# A nanobody against the strand and helix of a HicB family protein

An exposed strand edge offers backbone hydrogen bonds that a binder must meet with the right geometry. On this HicB family protein from Lichenibacterium minor, such an edge lies beside a helix that mixes greasy side chains with acidic ones, so a nanobody has to accommodate both surfaces at once.

Target sequence: MKPYIGIVHHDAGSAYGVTFPDASGCFSASDTIDDVFVTAEEALGLWLETAAAEMSAIPQPRDLSVLRCDAHWVESFADAAFVIAVPSPARAFHVAA

Starting nanobody: QVQLVESGGGLVQAGGSLRLSCAVSGRTDDIAAVGWFRQAPGKEREFVATIIWSGDLPLYADSVKGRFTISRDTAKNMVFLQMNSLKIEDTALYYCAVILPRGGVIVVRARFVDYWGQGTQVTVSS

Folding the sequences together gives this model.
């Protein structure tokens, strides 16, 4: 199972924001770098669960080398603080209720 | 207790431009994202563009990327959608939308929108 690439943005005085080129509309924000991955994983899980429930197409995650050449994402990668690979869950999502 | 007022819709010819505005008022210190969805006749409401409040990070639907630009005036709590190179397919009722925080998780889909505006019509003619 391939991970989804997350582009992490951090301007001074703001939260760490993660966008996912292959999970449009999925985003996470965390106040500390220590929470970036956990929060991104939670957001991706919810996005996947919601797409499945709505019977929406789920794009397959592309490799970083492919995404860096995608004209839609060139500026996002140029502005990124760093890039992460976020595993897509193969099993049922954990529901916080 | 978030109020959204859209403006800037209208009739425009294909290839033209239009700028939508959304004034966000009320409790604005606890917002995760503000953006735009649209609904064409006979279709479900679809994501267009959003800006993440805590970093001014724009996110676009593939169908509008490169043609539409979302921006924010932080001092006035306004969000703008500059729509260039308009196509007939862009004809829709455009809604401003607010998503409140769910911890640090933001999923920009209609079912997770907490506040909707009334909508402003954009009509693109040939």
């Amino acid at each position: 199972m391939k991970p989804y690439i997350g582009i992490v943005h951090h301007d001074a005085g703001s939260a760490y924001g993660v966008t996912f080129p292959d999970a449009s509309g999925c985003f996470s924000a965390s106040d500390t770098i220590d929470d970036v991955f956990v929060t991104a994983e939670e957001a991706l899980g919810l996005w996947l669960e919601t797409a499945a429930a709505e019977m929406s197409a789920i794009p397959q995650p592309r490799d970083l080398s492919v995404l860096r050449c995608d004209a839609h994402w060139v500026e996002s990668f140029a502005d990124a603080a760093f890039v992460i690979a976020v595993p897509s869950p193969a099993r049922a999502f954990h529901v916080a209720a | 207790q978030v109020q959204l007022v859209e403006s800037g819709g209208g009739l425009v010819q294909a290839g033209g431009s239009l700028r939508l505005s959304c004034a966000v008022s009320g409790r604005t210190d606890d917002i995760a994202a503000v953006g735009w969805f649209r609904q064409a006749p006979g279709k479900e409401r679809e994501f267009v563009a959003t800006i993440i409040w805590s970093g001014d990070l724009p996110l676009y639907a593939d169908s509008v990327k490169g043609r539409f630009t979302i921006s924010r005036d932080t001092a006035k709590n306004m969000v703008f959608l500059q729509m260039n190179s308009l196509k007939i397919e862009d004809t829709a009722l455009y809604y401003c939308a607010v998503i409140l925080p769910r911890g640090g998780v933001i999923v920009v889909r209609a079912r997770f929108v907490d506040y909707w505006g009334q909508g402003t019509q954009v009509t693109v003619s040939s």

All structures and binding outcomes here are computer predictions, not measurements. Numbering runs sequentially along each chain, without an antibody numbering scheme.

Initially, the binder's CDR3 residues Gly104, Ile106 and Val108 form backbone hydrogen bonds with target Ala29, Phe27 and Gly25, while neighbouring side chains meet the helix. CDR2 rests against target Phe27. Each variant is compared with the working design, the best so far, and every substitution is in the binder.

## CDR3 along the helix

What does p.Arg111Asn do in CDR3?

Prediction: It ranks worse. Arg111 lies against target Thr50 and Glu54, forming a salt bridge with the latter. Short, neutral asparagine cannot supply that charge pairing, which may explain why no reliable pose emerges.

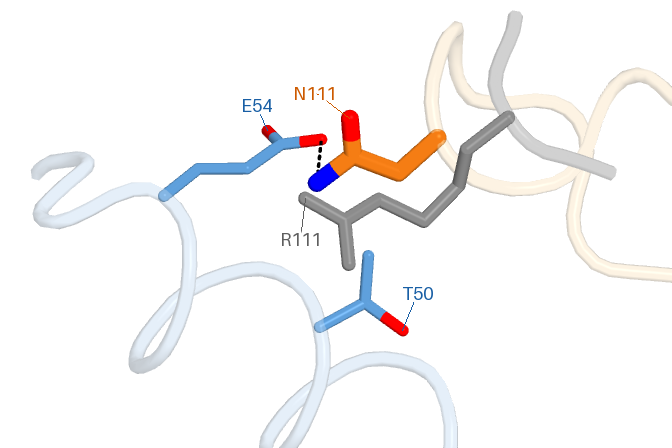
The p.Arg111Asn substitution near target Thr50 and Glu54, with the old side chain gray, the new one orange and target residues blue. These views use one predicted model apiece and draw its polar contacts as dashes; the discussion ignores those that don't recur across predictions.

What about p.Arg111Trp?

Prediction: Computed binding goes down, again without a trustworthy pose. Tryptophan offers bulk but no charge. Together, the two replacements suggest that arginine's flexible reach and positive tip suit this acidic spot.

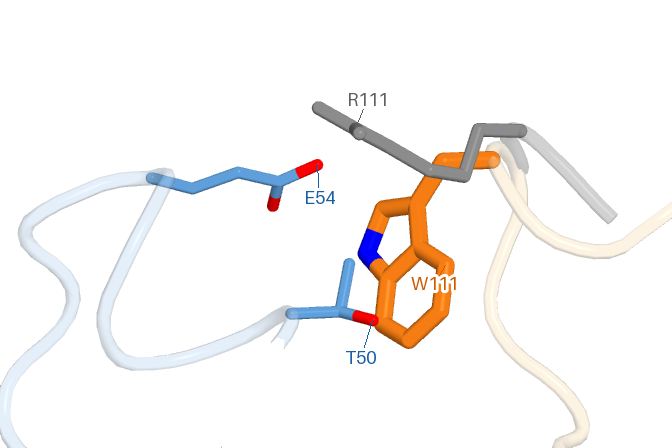
Target Thr50 and Glu54 beside p.Arg111Trp.

## CDR2 and CDR3 around the strand edge

How does p.Ile52Val + p.Val107Phe + p.Val108Leu fare?

Prediction: The variant ranks worse. In the working design, Ile52 touches target Phe27, Val107 meets Leu46 and Trp47 on the helix, and Val108 bonds to Gly25. All three stay hydrophobic but change size. The resulting pose is uncertain, and no single substitution can be blamed.

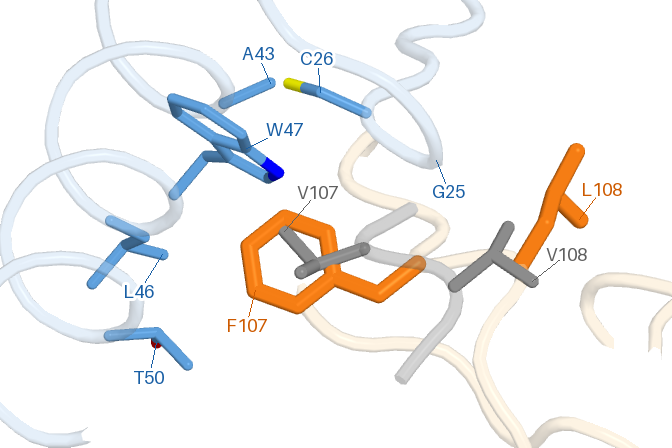
The p.Val107Phe + p.Val108Leu substitutions with target Gly25, Leu46 and Trp47.

And p.Val107Phe alone?

Prediction: This is expected to weaken binding, and the complex cannot be placed with confidence. The space beside target Leu46 and Trp47 probably fits a compact valine more easily than an aromatic ring.

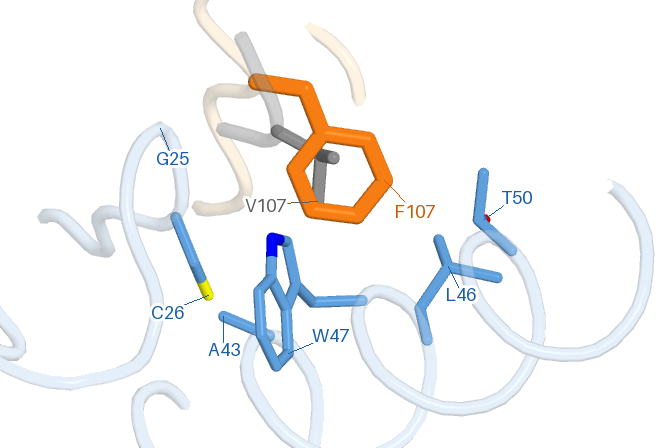
The p.Val107Phe substitution near target Ala43, Leu46 and Trp47.

What follows from p.Ile52Asp + p.Ser54Asp in CDR2?

Prediction: It ranks far worse, with no dependable pose. Ser54 has no stable target contact, whereas Ile52 leans on target Phe27. Burying a carboxylate against that ring is plausibly costly, though the two aspartates are not tested separately.

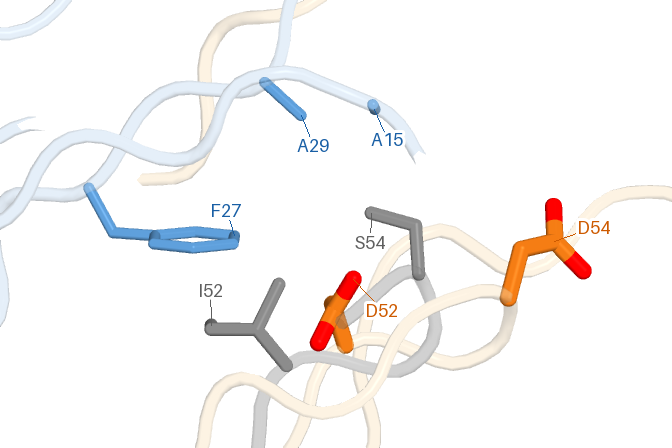
Target Ala15, Phe27 and Ala29 around p.Ile52Asp + p.Ser54Asp.

## Side chains facing the helix and sheet

Where does p.Phe112Thr in CDR3 lead?

Prediction: Computed binding goes up, making this the working design. Phe112 lies against target Leu46 and Thr50; threonine only grazes Thr50. Elsewhere, binder Phe47 gains target Ser24 and Gly25, and binder Leu59 gains Thr19. Removing the ring may let the nanobody settle closer to the sheet.

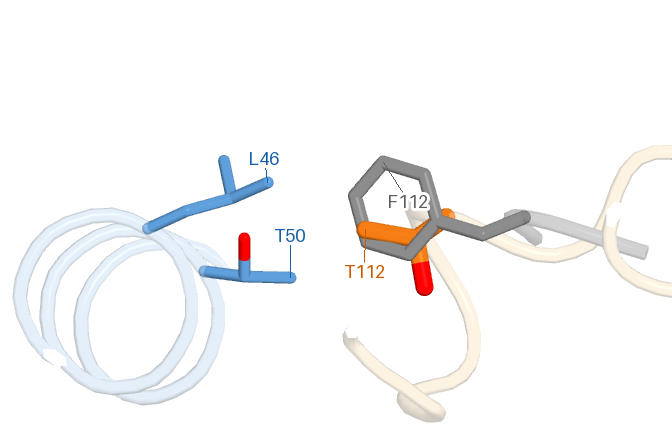
The p.Phe112Thr substitution beside target Leu46 and Thr50.

What happens with p.Gly55Ile in CDR2?

Prediction: It ranks better and is kept. Glycine makes no lasting contact, while isoleucine reaches target Phe27. The added hydrocarbon likely covers more of the sheet's nonpolar face.

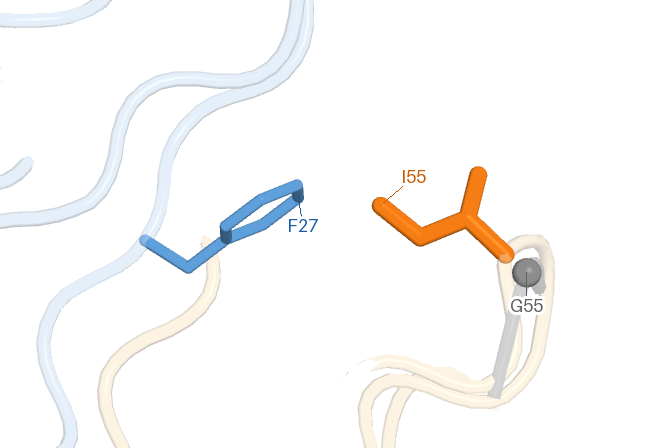
Target Phe27 with p.Gly55Ile.

How does CDR3 respond to p.Val105Tyr?

Prediction: Computed binding falls sharply. Val105 nestles against target Glu42 and Ala43, and with tyrosine no convincing pose is found. A large ring may not fit so close to the helix.

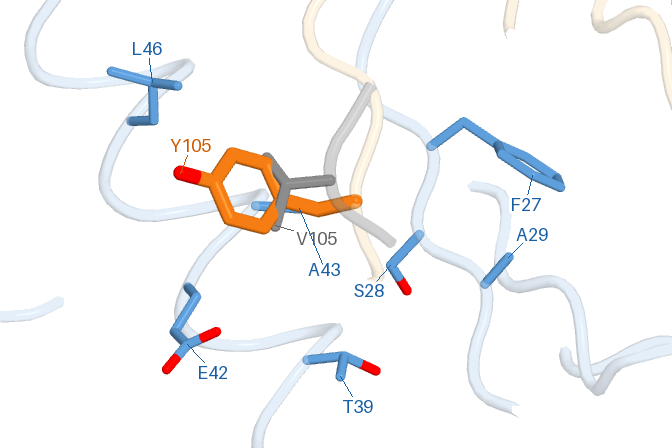
The p.Val105Tyr substitution among target Phe27, Glu42, Ala43 and Leu46.

What is the effect of p.Arg109Leu in CDR3?

Prediction: It is predicted to strengthen binding and carries forward. Arg109 touches target Trp47, Thr50, Ala51 and Glu54, with a salt bridge to Glu54 and a hydrogen bond to Ser56. Leucine keeps only the first three neighbours, and binder Arg111 loses target Thr50. This patch apparently rewards nonpolar contact without the cost of stripping water from a charge.

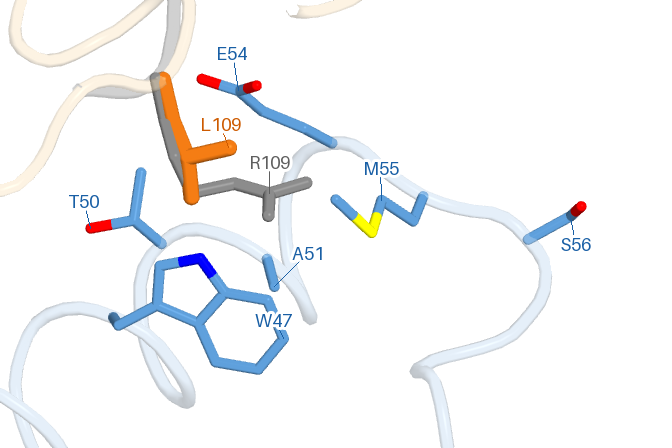
The p.Arg109Leu substitution with target Trp47, Thr50, Ala51 and Glu54.

## The sheet face and the flanking helix

Does p.Ile52Leu change the ranking?

Prediction: It ranks worse, although both isomers touch target Phe27. Binder Thr50 and Val108 gain that ring and Val105 gains target Leu46, but binder Phe47 loses Ser24 and Gly25, and Ile55 loses Phe27. The shifted branch seems to rearrange its neighbours unprofitably here.

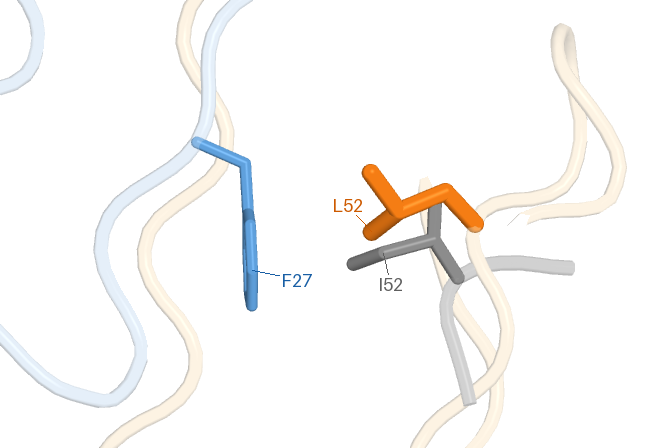
The p.Ile52Leu substitution against target Phe27.

What comes of p.Leu57Ile + p.Ala110Pro?

Prediction: Computed binding drops. Position 57 stays against target Phe27. Ala110 has a backbone hydrogen bond to target Glu54, whereas proline merely touches it. Proline's missing amide hydrogen is a plausible cause, though the pair leaves this unproven.

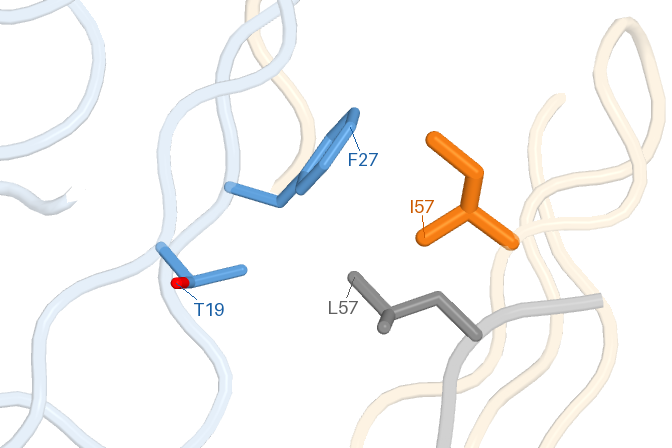
The p.Leu57Ile substitution near target Thr19 and Phe27.

How about p.Ile52Leu + p.Pro58Thr?

Prediction: The pair ranks better and becomes the working design. Leu52 still meets target Phe27, and neither residue at 58 holds a target contact. Binder Phe47 and Ile55 lose the same contacts as with leucine alone, and binder Thr50 again gains Phe27, but now Leu57 reaches target His9 and Leu59 reaches Ser24. Thr58 makes the difference from the lone leucine variant, perhaps by freeing the CDR2 backbone.

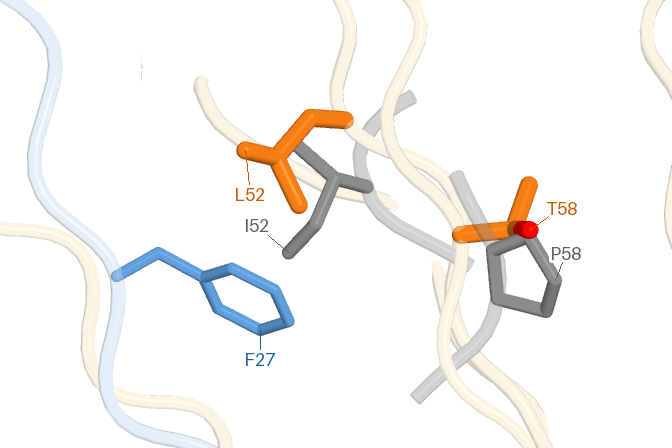
Target Phe27 and p.Ile52Leu + p.Pro58Thr.

What does p.Leu57Asn + p.Leu59Ile do to CDR2?

Prediction: Weaker binding is expected. Leu57 covers target His9 and Gly17, while asparagine just brushes Thr19. Ile59 keeps Phe27 but gives up Ser24. Reduced coverage of the sheet could explain the result, with either substitution contributing.

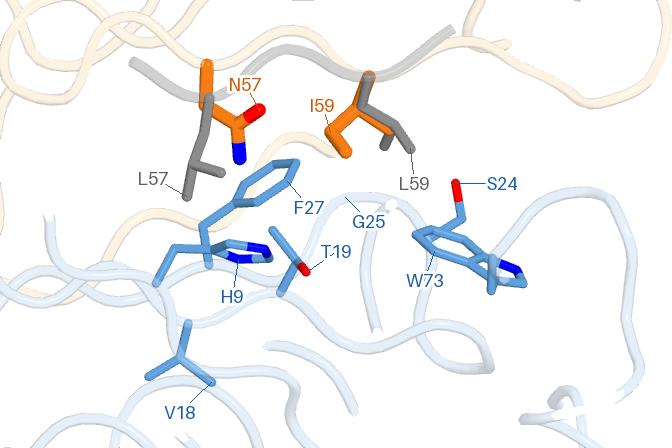
The p.Leu57Asn + p.Leu59Ile substitutions near target His9, Thr19, Ser24 and Phe27.

What if p.Leu52Ile restores the starting residue?

Prediction: This ranks worse. Both side chains touch target Phe27, so the contacts do not explain it. The preference depends on context: isoleucine leads alongside Pro58, leucine alongside Thr58.

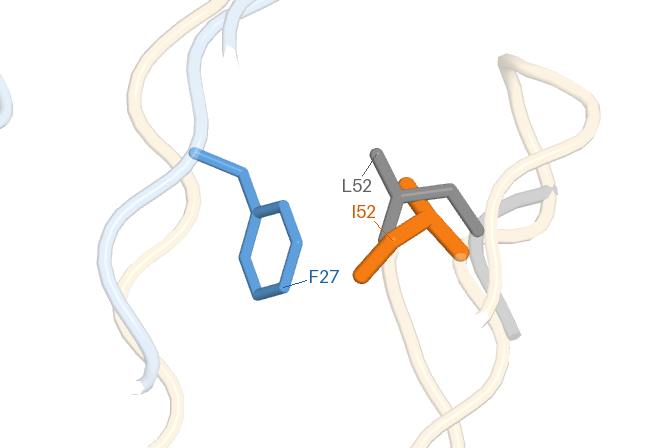
The p.Leu52Ile substitution beside target Phe27.

How does p.Val105Asn compare?

Prediction: It ranks far worse. Valine now contacts target Glu42, Ala43 and Leu46. Asparagine loses Leu46 but hydrogen-bonds to the Ala43 backbone, and binder Ile55 gains target Gly17. One hydrogen bond probably cannot repay burying an amide. Taken with the tyrosine result, this points to a small, nonpolar site.

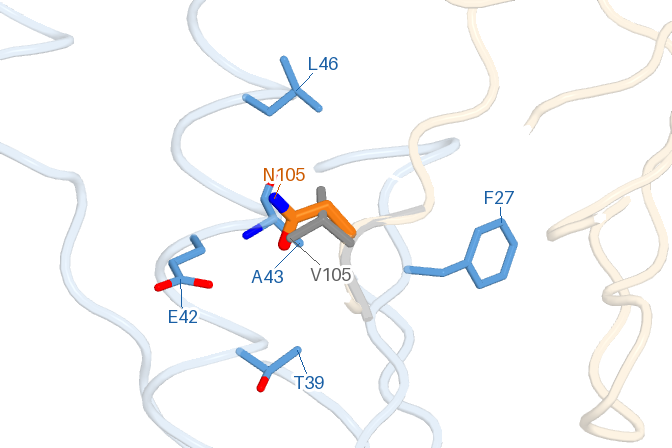
The p.Val105Asn substitution with target Glu42, Ala43 and Leu46.

What results from p.Leu57Ile + p.Ile99Val + p.Ala110Asn?

Prediction: Computed binding rises, and all three are retained. Ile57 gives up target His9, keeps Gly17 and adds Thr19 and Phe27. Position 99 has no persistent target contact before or after. Asn110 preserves the backbone hydrogen bond to target Glu54, and binder Leu109 gains Met55. Better sheet coverage may help, but credit cannot be assigned, especially as Ile57 also appears in a worse-ranking variant.

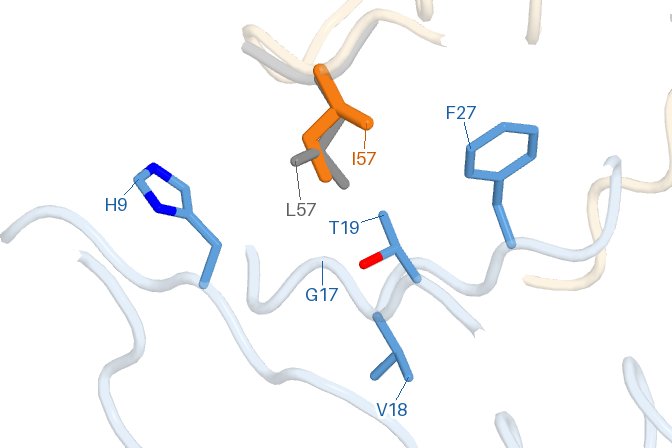
The p.Leu57Ile substitution among target His9, Gly17, Thr19 and Phe27.

## The whole interface

This last variant is the best overall, ranking far better than the start with a confidently predicted interface. It carries p.Ile52Leu + p.Gly55Ile + p.Leu57Ile + p.Pro58Thr + p.Ile99Val + p.Arg109Leu + p.Ala110Asn + p.Phe112Thr.

Final nanobody: QVQLVESGGGLVQAGGSLRLSCAVSGRTDDIAAVGWFRQAPGKEREFVATILWSIDITLYADSVKGRFTISRDTAKNMVFLQMNSLKIEDTALYYCAVVLPRGGVIVVLNRTVDYWGQGTQVTVSS

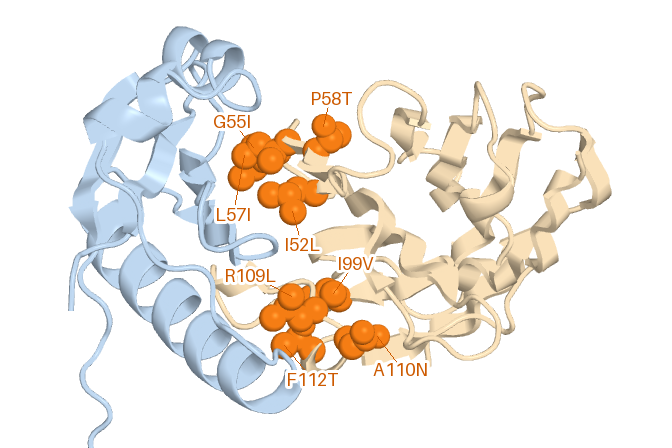
The final complex, with the target pale blue, the binder pale orange and side chains that differ from the start as orange spheres.

What does this target want? The predictions favor a CDR3 that pairs with the strand edge through the backbone of binder positions 104, 106 and 108. Toward the helix, they favor compact hydrophobes: Val105 against target Ala43 and Leu46, Val107 against Leu46 and Trp47, and Leu109 against Trp47 and Met55. Near target Glu54, they favor arginine at binder 111 and a backbone at 110 that can still hydrogen-bond, with a small threonine at 112.

On the sheet, they favor aliphatic side chains at binder 52, 55, 57 and 59, covering target Phe27 and its surroundings, with Leu52 accompanied by Thr58. They disfavor aromatic rings at 105, 107, 111 and 112, and asparagine at 105 or 111. Aspartates at 52 and 54, asparagine at 57 and proline at 110 also look best avoided, although each is seen only in combination.